Q: The target is a bacterial CoA-binding domain-containing protein, possibly one domain of a longer chain: MGSGSGVSNPSVMNSLLTGEQQALYQKSDVIQKILYHSRTIAIVGLSTERQKASYFVATYLRSAGYRVIPVNPRAETILGERCYPNLASIPEPVDLVDIFRPAADCLPIVEDAIACQAKAVWLQLKIVNQEAAERARQAGLLTVMDLCVKMEHGRYSGGLHEAGMNTGIISARRVHRYI
The starting minibinder has 66 residues: QKVKEEIEKMKEEIKKLGKETGAPELAENEIDAVESAEEYEPDGGLDYLLDDMNDFLKYLKEIKKQ

A model of the two together, with the target as the first chain:
């Protein structure tokens, strides 16, 4: 549909951001810092349904070794994890707030992320709210918008993760790239 | 070239399996994510997308079983 065999560059079609927004919210060094330093990820809008992108991404992040905390006001447990109705109710520090909510919902969620002292916020692919992203950035949070965290993790860590077979690390072949 | 050709083949497989498993929207979301990732860094280093797409196909097969 958007991809052709003739090296078509659908950058405008595949990104909802202007070049200026990409320069602010899709910075490689920021993305890598988030992926490397985060241990606990709260996923706001994590669905209970396995056919939803949020569920698949959460499954991926758990298999990659992150502690995933589901945030969904309509569930008690997701992926075998205690689910919280909002960020404020999480009883532990959160490094990354990963948002799978409509764009219009993002600003209040970002305010909650700031209030709970999250280190970073990530608005998932196709979720664009300039006001929310700028609010997070101005508050000092590492901020990414309109990218899939699963795909970026794969880019910098590889899909098959084996980091030296003599160490016995089975789940990862490539470790983080830090710059 | 060869990796990009394989990616295109896997996109078609993902579309097909998404329809067969009753998860066409999830399949389209995965394809969108793959295409976004291709655009962000279009040269080498795309092998991870093949791994990701294989993992996704495996996930769809597990959804179908339930």
């Amino acid at each position: 549909m958007g991809s052709g065999s003739g090296v078509s560059n659908p950058s405008v079609m595949n990104s909802l951001l202007t070049g200026e927004q990409q320069a602010l919210y899709q910075k490689s060094d920021v993305i890598q810092k988030i992926l490397y330093h985060s241990r606990t990820i709260a996923i706001v809008g994590l669905s209970t349904e396995r056919q939803k992108a949020s569920y698949f991404v959460a499954t991926y992040l758990r298999s990659a070794g992150y502690r995933v905390i589901p945030v969904n006001p309509r569930a008690e447990t997701i992926l075998g994890e205690r689910c919280y109705p909002n960020l404020a109710s999480i009883p532990e520090p959160v490094d990354l707030v990963d948002i799978f909510r409509p764009a219009a919902d993002c600003l209040p969620i970002v305010e909650d992320a700031i209030a709970c002292q999250a280190k970073a916020v990530w608005l998932q692919l196709k979720i664009v709210n300039q006001e929310a992203a700028e609010r997070a950035r101005q508050a000092g949070l590492l901020t990414v918008m309109d990218l899939c965290v699963k795909m970026e993790h794969g880019r910098y860590s590889g899909g098959l993760h084996e980091a030296g077979m003599n160490t016995g690390i089975i789940s990862a072949r490539r470790v983080h790239r830090y710059i | 070239q060869k990796v990009k050709e394989e990616i295109e083949k896997m996109k078609e497989e993902i579309k097909k399996l998404g329809k067969e498993t009753g998860a066409p929207e999830l399949a389209e979301n995965e394809i969108d994510a793959v295409e976004s990732a291709e655009e962000y860094e279009p040269d080498g280093g795309l092998d991870y997308l093949l791994d990701d797409m294989n993992d996704f196909l495996k996930y769809l097969k597990e959804i179908k079983k339930q």
How does it sit on the target?

A: Helices 2 and 3 of the binder do the work, while helix 1 makes no listed contact. On helix 2, L26 and N29 pack around target A53, E30 forms a salt bridge with target K150, and A33, V34 and A37 pack on target M151. Y40 and E41, at the end of that helix and just after it, reach target R155. On helix 3, Y48 also meets R155, D52 pairs with K150, and F56, Y59 and I63 cover target F56 and R50. All of this, poses and binding effects alike, is computed and would need experiments to confirm it.

Q: Round 1 combines K11L, E30Q and S36D. What happens?

A: The combination is predicted to be strongly deleterious, so the starting design remains the reference. K11 touches nothing on the target and S36 only grazes N14, L125 and L147, but E30 holds the salt bridge to target K150. Neutral glutamine cannot keep that charge pairing, which may be part of the problem. The model finds no reliable placement for the variant, so its new contacts can't be read.

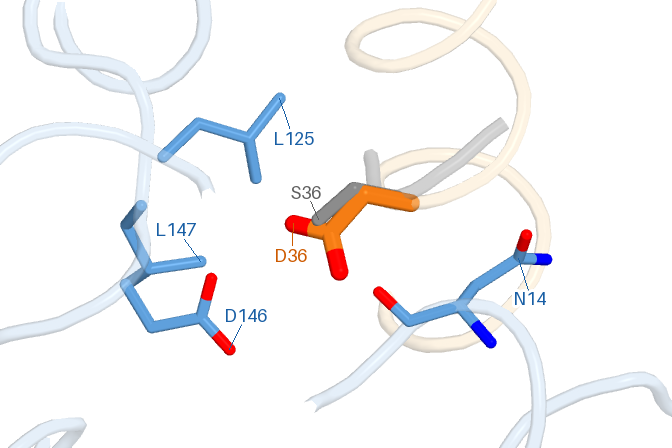
S36D on helix 2, with the variant laid onto the earlier design's pose; the old side chain is gray, the new one orange, and target residues N14, L125, D146 and L147 are blue. In every panel, a dashed line is a polar contact in that particular model; the discussion ignores those that don't recur across predictions.

Q: Round 2 tries Y40R, K58R and I63L.

A: Predicted binding is improved, and this triple mutant becomes the reference. Y40 had packed on target R155 and hydrogen-bonded to the backbone of Q26. R40 instead forms a salt bridge with target E152 and packs on L147, though it sits near the like-charged R155. L63 keeps the contact with target R50 and adds Q51, while position 58 touches nothing before or after. The new charge pair with E152 may help, but the round doesn't separate it from I63L.

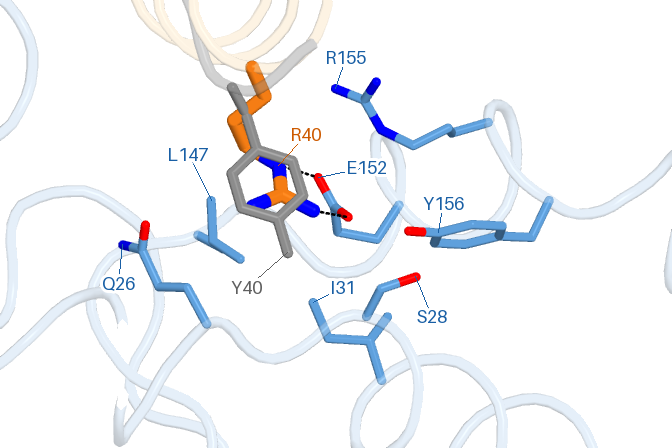
Y40R near target residues L147, E152 and R155.

Q: Round 3 puts E35G, L49Y and R58Q on that reference.

A: The set is predicted to be deleterious, and the reference stays. Y49 actually packs on target M151, which L49 only grazed, and A33 gains a contact with C148. Position 58 still touches nothing, and G35 loses a faint contact with N14. The contacts alone don't explain the drop. Glycine is a poor helix former, so E35G may loosen helix 2.

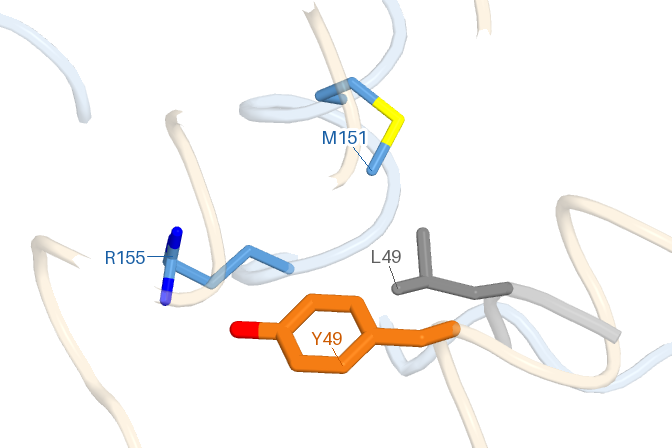
L49Y beside target residues M151 and R155.

Q: Round 4 is E25K, A33K and E39Y, all on helix 2.

A: The modelled interaction gets much weaker, and the reference is kept. E25 had a salt bridge with target K52, A33 packed on M151, and E39 lightly touched S15. Lysine at 25 would set two positive charges against each other, a likely contributor, though A33K also puts a long charged chain where a small one packed. No trustworthy pose emerges to show which matters more.

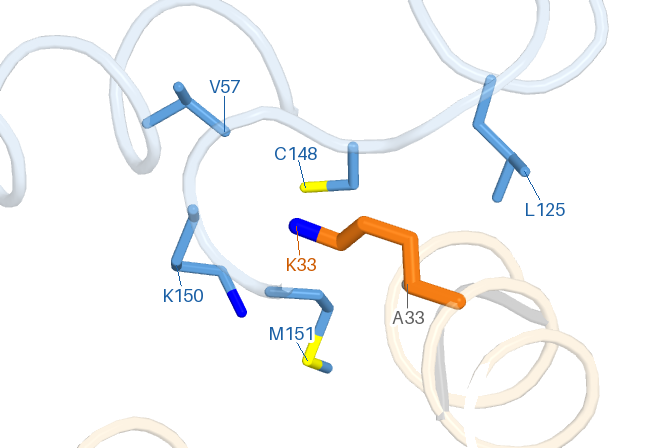
A33K, with the variant laid onto the earlier design's pose, near target residues C148, K150 and M151.

Q: Round 5 tests E39P, D47Y and R58K.

A: It is computed to be unfavorable, so the reference does not change. The contacts offer no obvious reason: P39 still brushes the target, now at P10 and N14, positions 47 and 58 remain free of it, and E41 and Y59 even gain packing on R155 and R50. Proline disrupts helices, and position 39 lies in helix 2, so a strained binder is a plausible explanation.

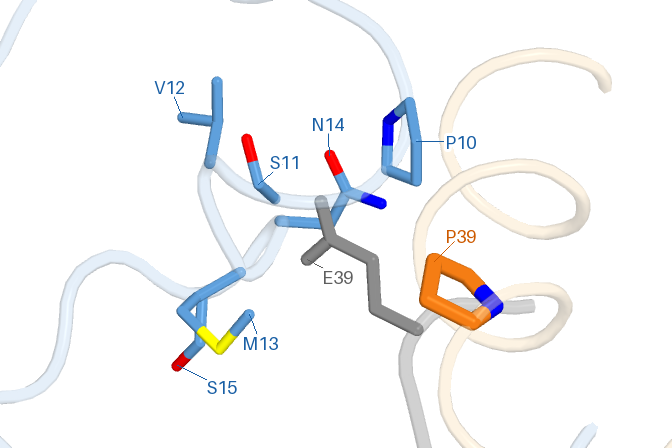
E39P near target residues P10, N14 and S15.

Q: Round 6 makes conservative swaps: E30D, E41Q and D52E.

A: Together they are predicted to be very harmful, and the reference holds. E30 and D52 both pair with target K150, and E41 pairs with R155. The first two swaps at K150 keep the negative charge but change its reach, so side-chain length may matter there. The model gives no dependable pose, and the three effects can't be separated.

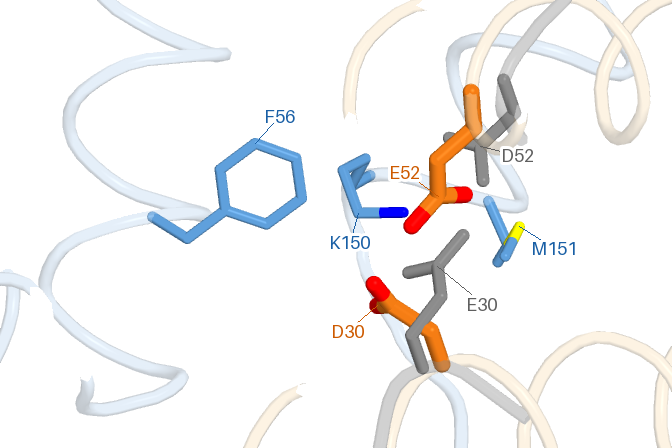
D52E and E30D, with the variant laid onto the earlier design's pose, near target residues F56, K150 and M151.

Q: Round 7 has D32I, E41N and Y48F.

A: Predicted binding is essentially unchanged, and the reference stays in place. I32 still packs on target K126 without the salt bridge D32 made. N41 only grazes R155, which E41 had paired with. F48 loses a hydrogen bond to R155 but keeps its packing on G154 and R155. That retained packing may be what makes the polar losses tolerable.

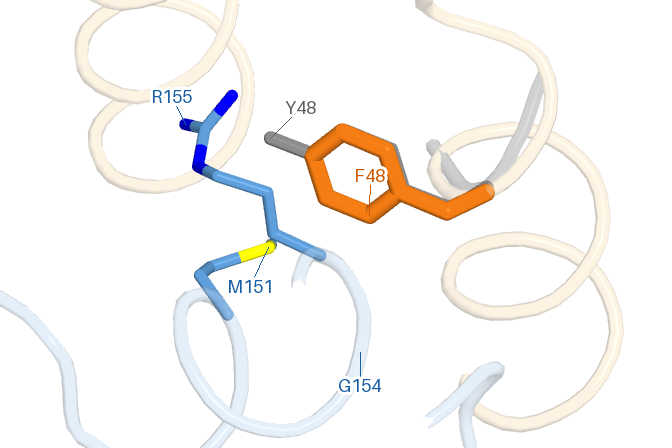
Y48F against target residues M151, G154 and R155.

Q: Round 8 returns to E30Q, now with Y59I and E62S.

A: This set is predicted to be strongly deleterious, leaving the reference as it was. Q30 does hydrogen-bond to target K150, but the salt bridge is gone. I59 still packs on target F56, yet loses Y59's hydrogen bond to the backbone of R50 and its packing on Y178. Position 62 has no contact either way. Isoleucine has no polar group to replace the tyrosine hydroxyl, so both E30Q and Y59I are suspects.

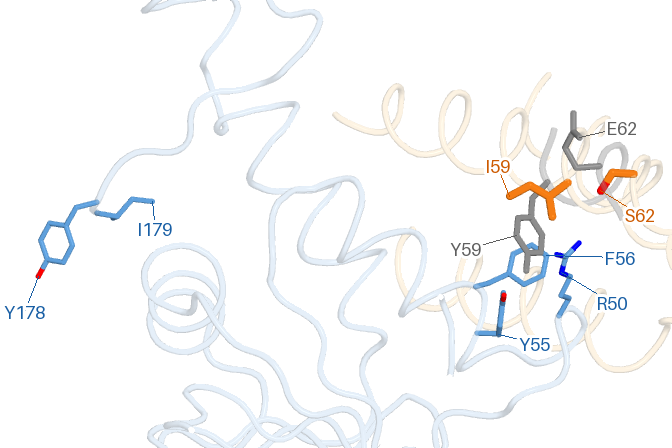
Y59I and E62S near target residues R50, F56 and Y178.

Q: Round 9 is Y48W, D52S and E62K.

A: The mutations are predicted to be neutral overall, and the reference is retained. W48 packs on target G154 and R155 as Y48 did, and adds M151. S52 gives up the salt bridge with K150 and merely brushes K150 and M151, while K62 barely reaches R50 and A163. The larger aromatic surface at 48 may offset the loss at 52.

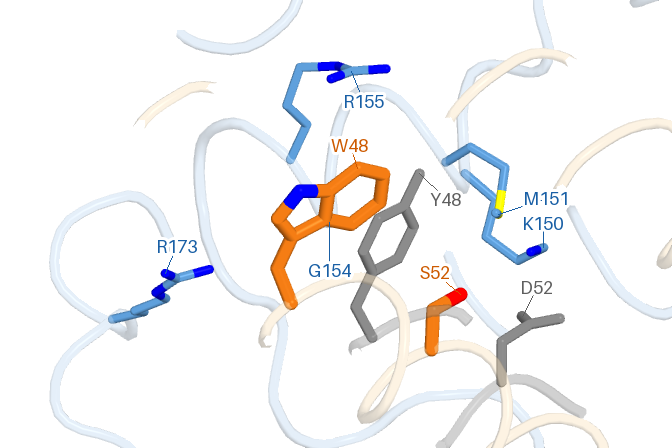
Y48W and D52S near target residues K150, M151, G154 and R155.

Q: Round 10 brings E41V, D55I and F56A.

A: The modelled interaction gets stronger, and this variant becomes the new reference. V41 packs on target R155 in place of E41's salt bridge. D55 had only grazed Y178; I55 packs on target F56, Y60, L160 and M165. The binder's A56, though smaller, still packs on target F56. The pose shifts, and E25 now hydrogen-bonds to the backbone of A53. Burying a greasy side chain at 55 may contribute, but nothing here isolates it.

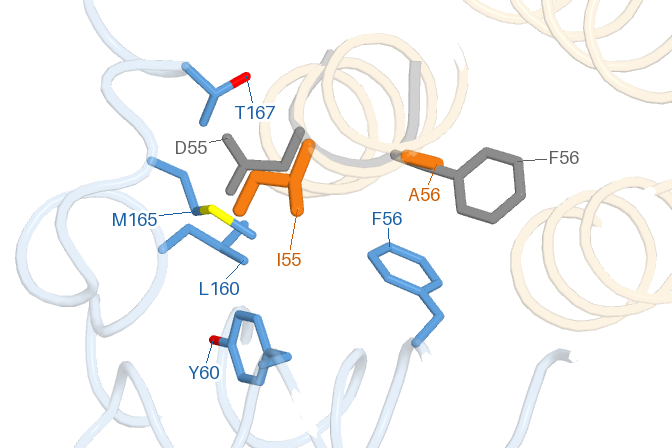
D55I and F56A, with the old binder laid onto the new pose, near target residues F56, Y60, L160 and M165.

Q: Round 11 adds N29H, V34I and D52Q to the new reference.

A: Predicted binding is about the same, so the reference carries on. H29 keeps A53 and adds target L125, and I34 grazes M151 just as V34 did. Q52 trades the salt bridge for hydrogen bonds to Y60 and K150. Elsewhere, D51 loses L160 and I55 loses M165. The new polar contacts may balance those losses.

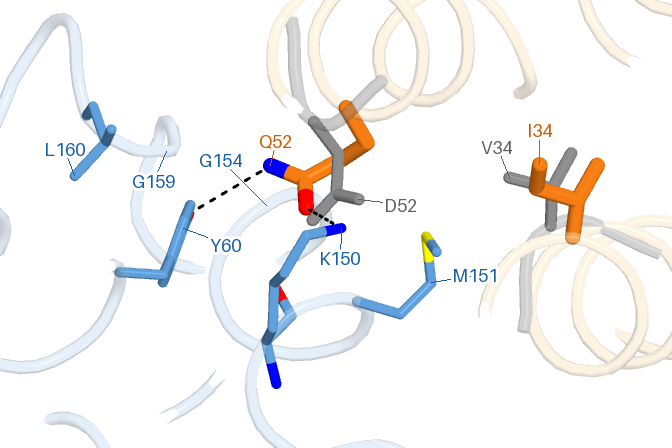
D52Q and V34I near target residues Y60, K150, M151 and G154.

Q: Round 12 tries E39R, R40K and D51S.

A: It is predicted to be harmless, with no change of reference. That is surprising from the contacts: R39 no longer packs on target N14, K40 loses the salt bridge with E152, and S51 drops D51's contacts with L160 and H161. Perhaps these interactions at the rim contribute little. The result also tempers any credit given to R40's salt bridge earlier.

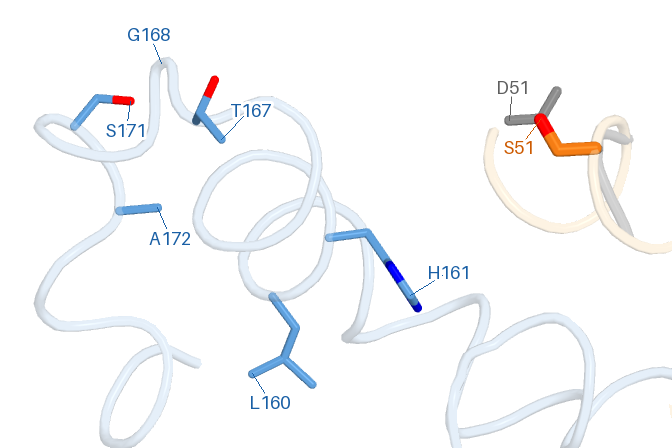
D51S near target residues L160, H161 and T167.

Q: Round 13 is E30F, N54F and I55V.

A: The outcome is predicted to be strongly deleterious, and the reference stands. F30 packs on target M151 but cannot pair with K150. F54 loses N54's contact with T167, and the shorter V55 keeps only F56 of I55's four partners. E25 also lets go of A53. Losing the charge at 30 is a reasonable suspect, but not the only one.

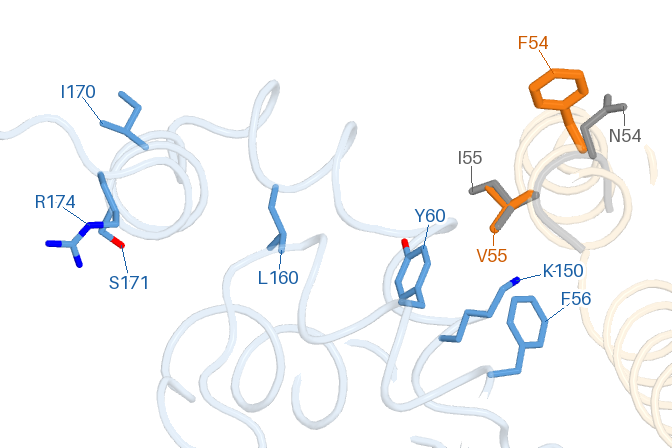
I55V and N54F near target residues F56, Y60, K150 and L160.

Q: Round 14 combines A23S, L26N and E30A.

A: Predicted binding is sharply reduced, and the reference is unchanged. L26 had packed on target Q51, K52, A53 and F56, A23 on Q51, and E30 had paired with K150. Asparagine is polar and a poor stand-in for leucine's greasy contact, while alanine has no charge to offer K150. The variant's pose is too uncertain to divide the blame.

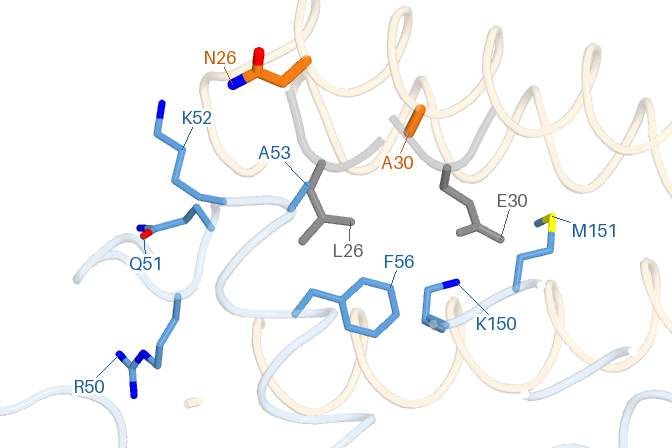
L26N and E30A, with the variant laid onto the earlier design's pose, near target residues Q51, K52, A53, F56 and K150.

Q: Round 15 tests D52Q again, with I55D and R58K.

A: The change is computed to be neutral, so the reference remains. D55 merely grazes F56 and Y60, a clear loss of packing, and K58 drops R58's faint contacts. Q52 again hydrogen-bonds to target Y60 and K150, which may compensate. I55 therefore looks useful but not indispensable.

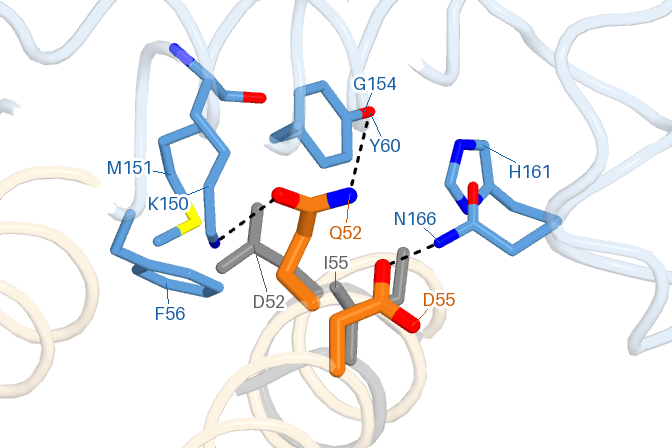
D52Q and I55D near target residues F56, Y60, K150 and M151.

Q: Round 16 has K9R, Y48R and L49W.

A: It is predicted to be harmful, and the reference is kept. Position 9 touches nothing. R48 loses Y48's packing on M151 and G154, keeping only R155, where it also hydrogen-bonds to the backbone. W49 packs on M151 and R155. Arginine at 48 places like charges together, a likely cost, though L49W can't be excluded.

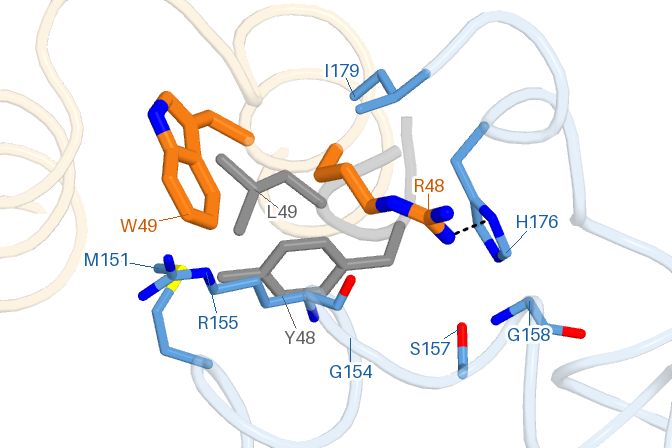
Y48R and L49W near target residues M151, G154 and R155.

Q: Round 17 is A23R, V41A and D51N.

A: The set is predicted to be strongly deleterious, and the reference survives. R23 still packs on target Q51, A41 only brushes R155, and N51 swaps contacts with L160 and H161 for a hydrogen bond to the backbone of L160. E25 trades A53 for a salt bridge with K52. The contacts don't fully account for so large a drop; one possibility is that R23 adds positive charge near target R50 and K52.

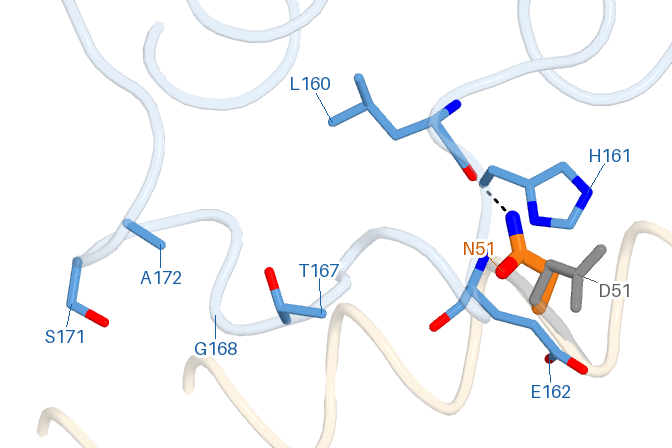
D51N near target residues L160, H161 and T167.

Q: Which design ends up best?

A: The one from round 10, carrying Y40R, E41V, D55I, F56A, K58R and I63L. It is predicted to bind far better than the start: QKVKEEIEKMKEEIKKLGKETGAPELAENEIDAVESAEERVPDGGLDYLLDDMNIALRYLKELKKQ

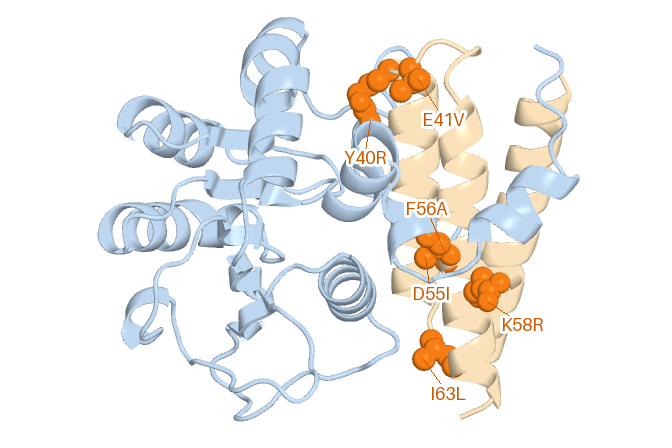
The whole final complex, with the target pale blue, the binder pale orange, and side chains that differ from the start shown as orange spheres.

Q: What does this target want from a binder?

A: The predictions favor a negative charge opposite target K150, supplied by glutamate at 30. Every round that replaces E30, whether with Q, D, A or F, is strongly deleterious, though always alongside other mutations. They also favor a greasy L26 over target Q51 to F56, an aromatic at 48 against G154 and R155 (Y, F and W all appear in tolerated designs), and tyrosine at 59, whose only tested replacement falls in a harmful round.

Small residues at 23 and 33 look sensible, since the rounds placing long positive chains there do badly. At 55, isoleucine arrives with an improvement, yet aspartate is tolerated beside D52Q. Position 52 accepts S or Q, and 40 accepts R or K, so neither salt bridge appears essential.

What to avoid, with the doubt that combined mutations leave, is added positive charge near target K52 or R155 without a negative partner, and glycine or proline within helix 2.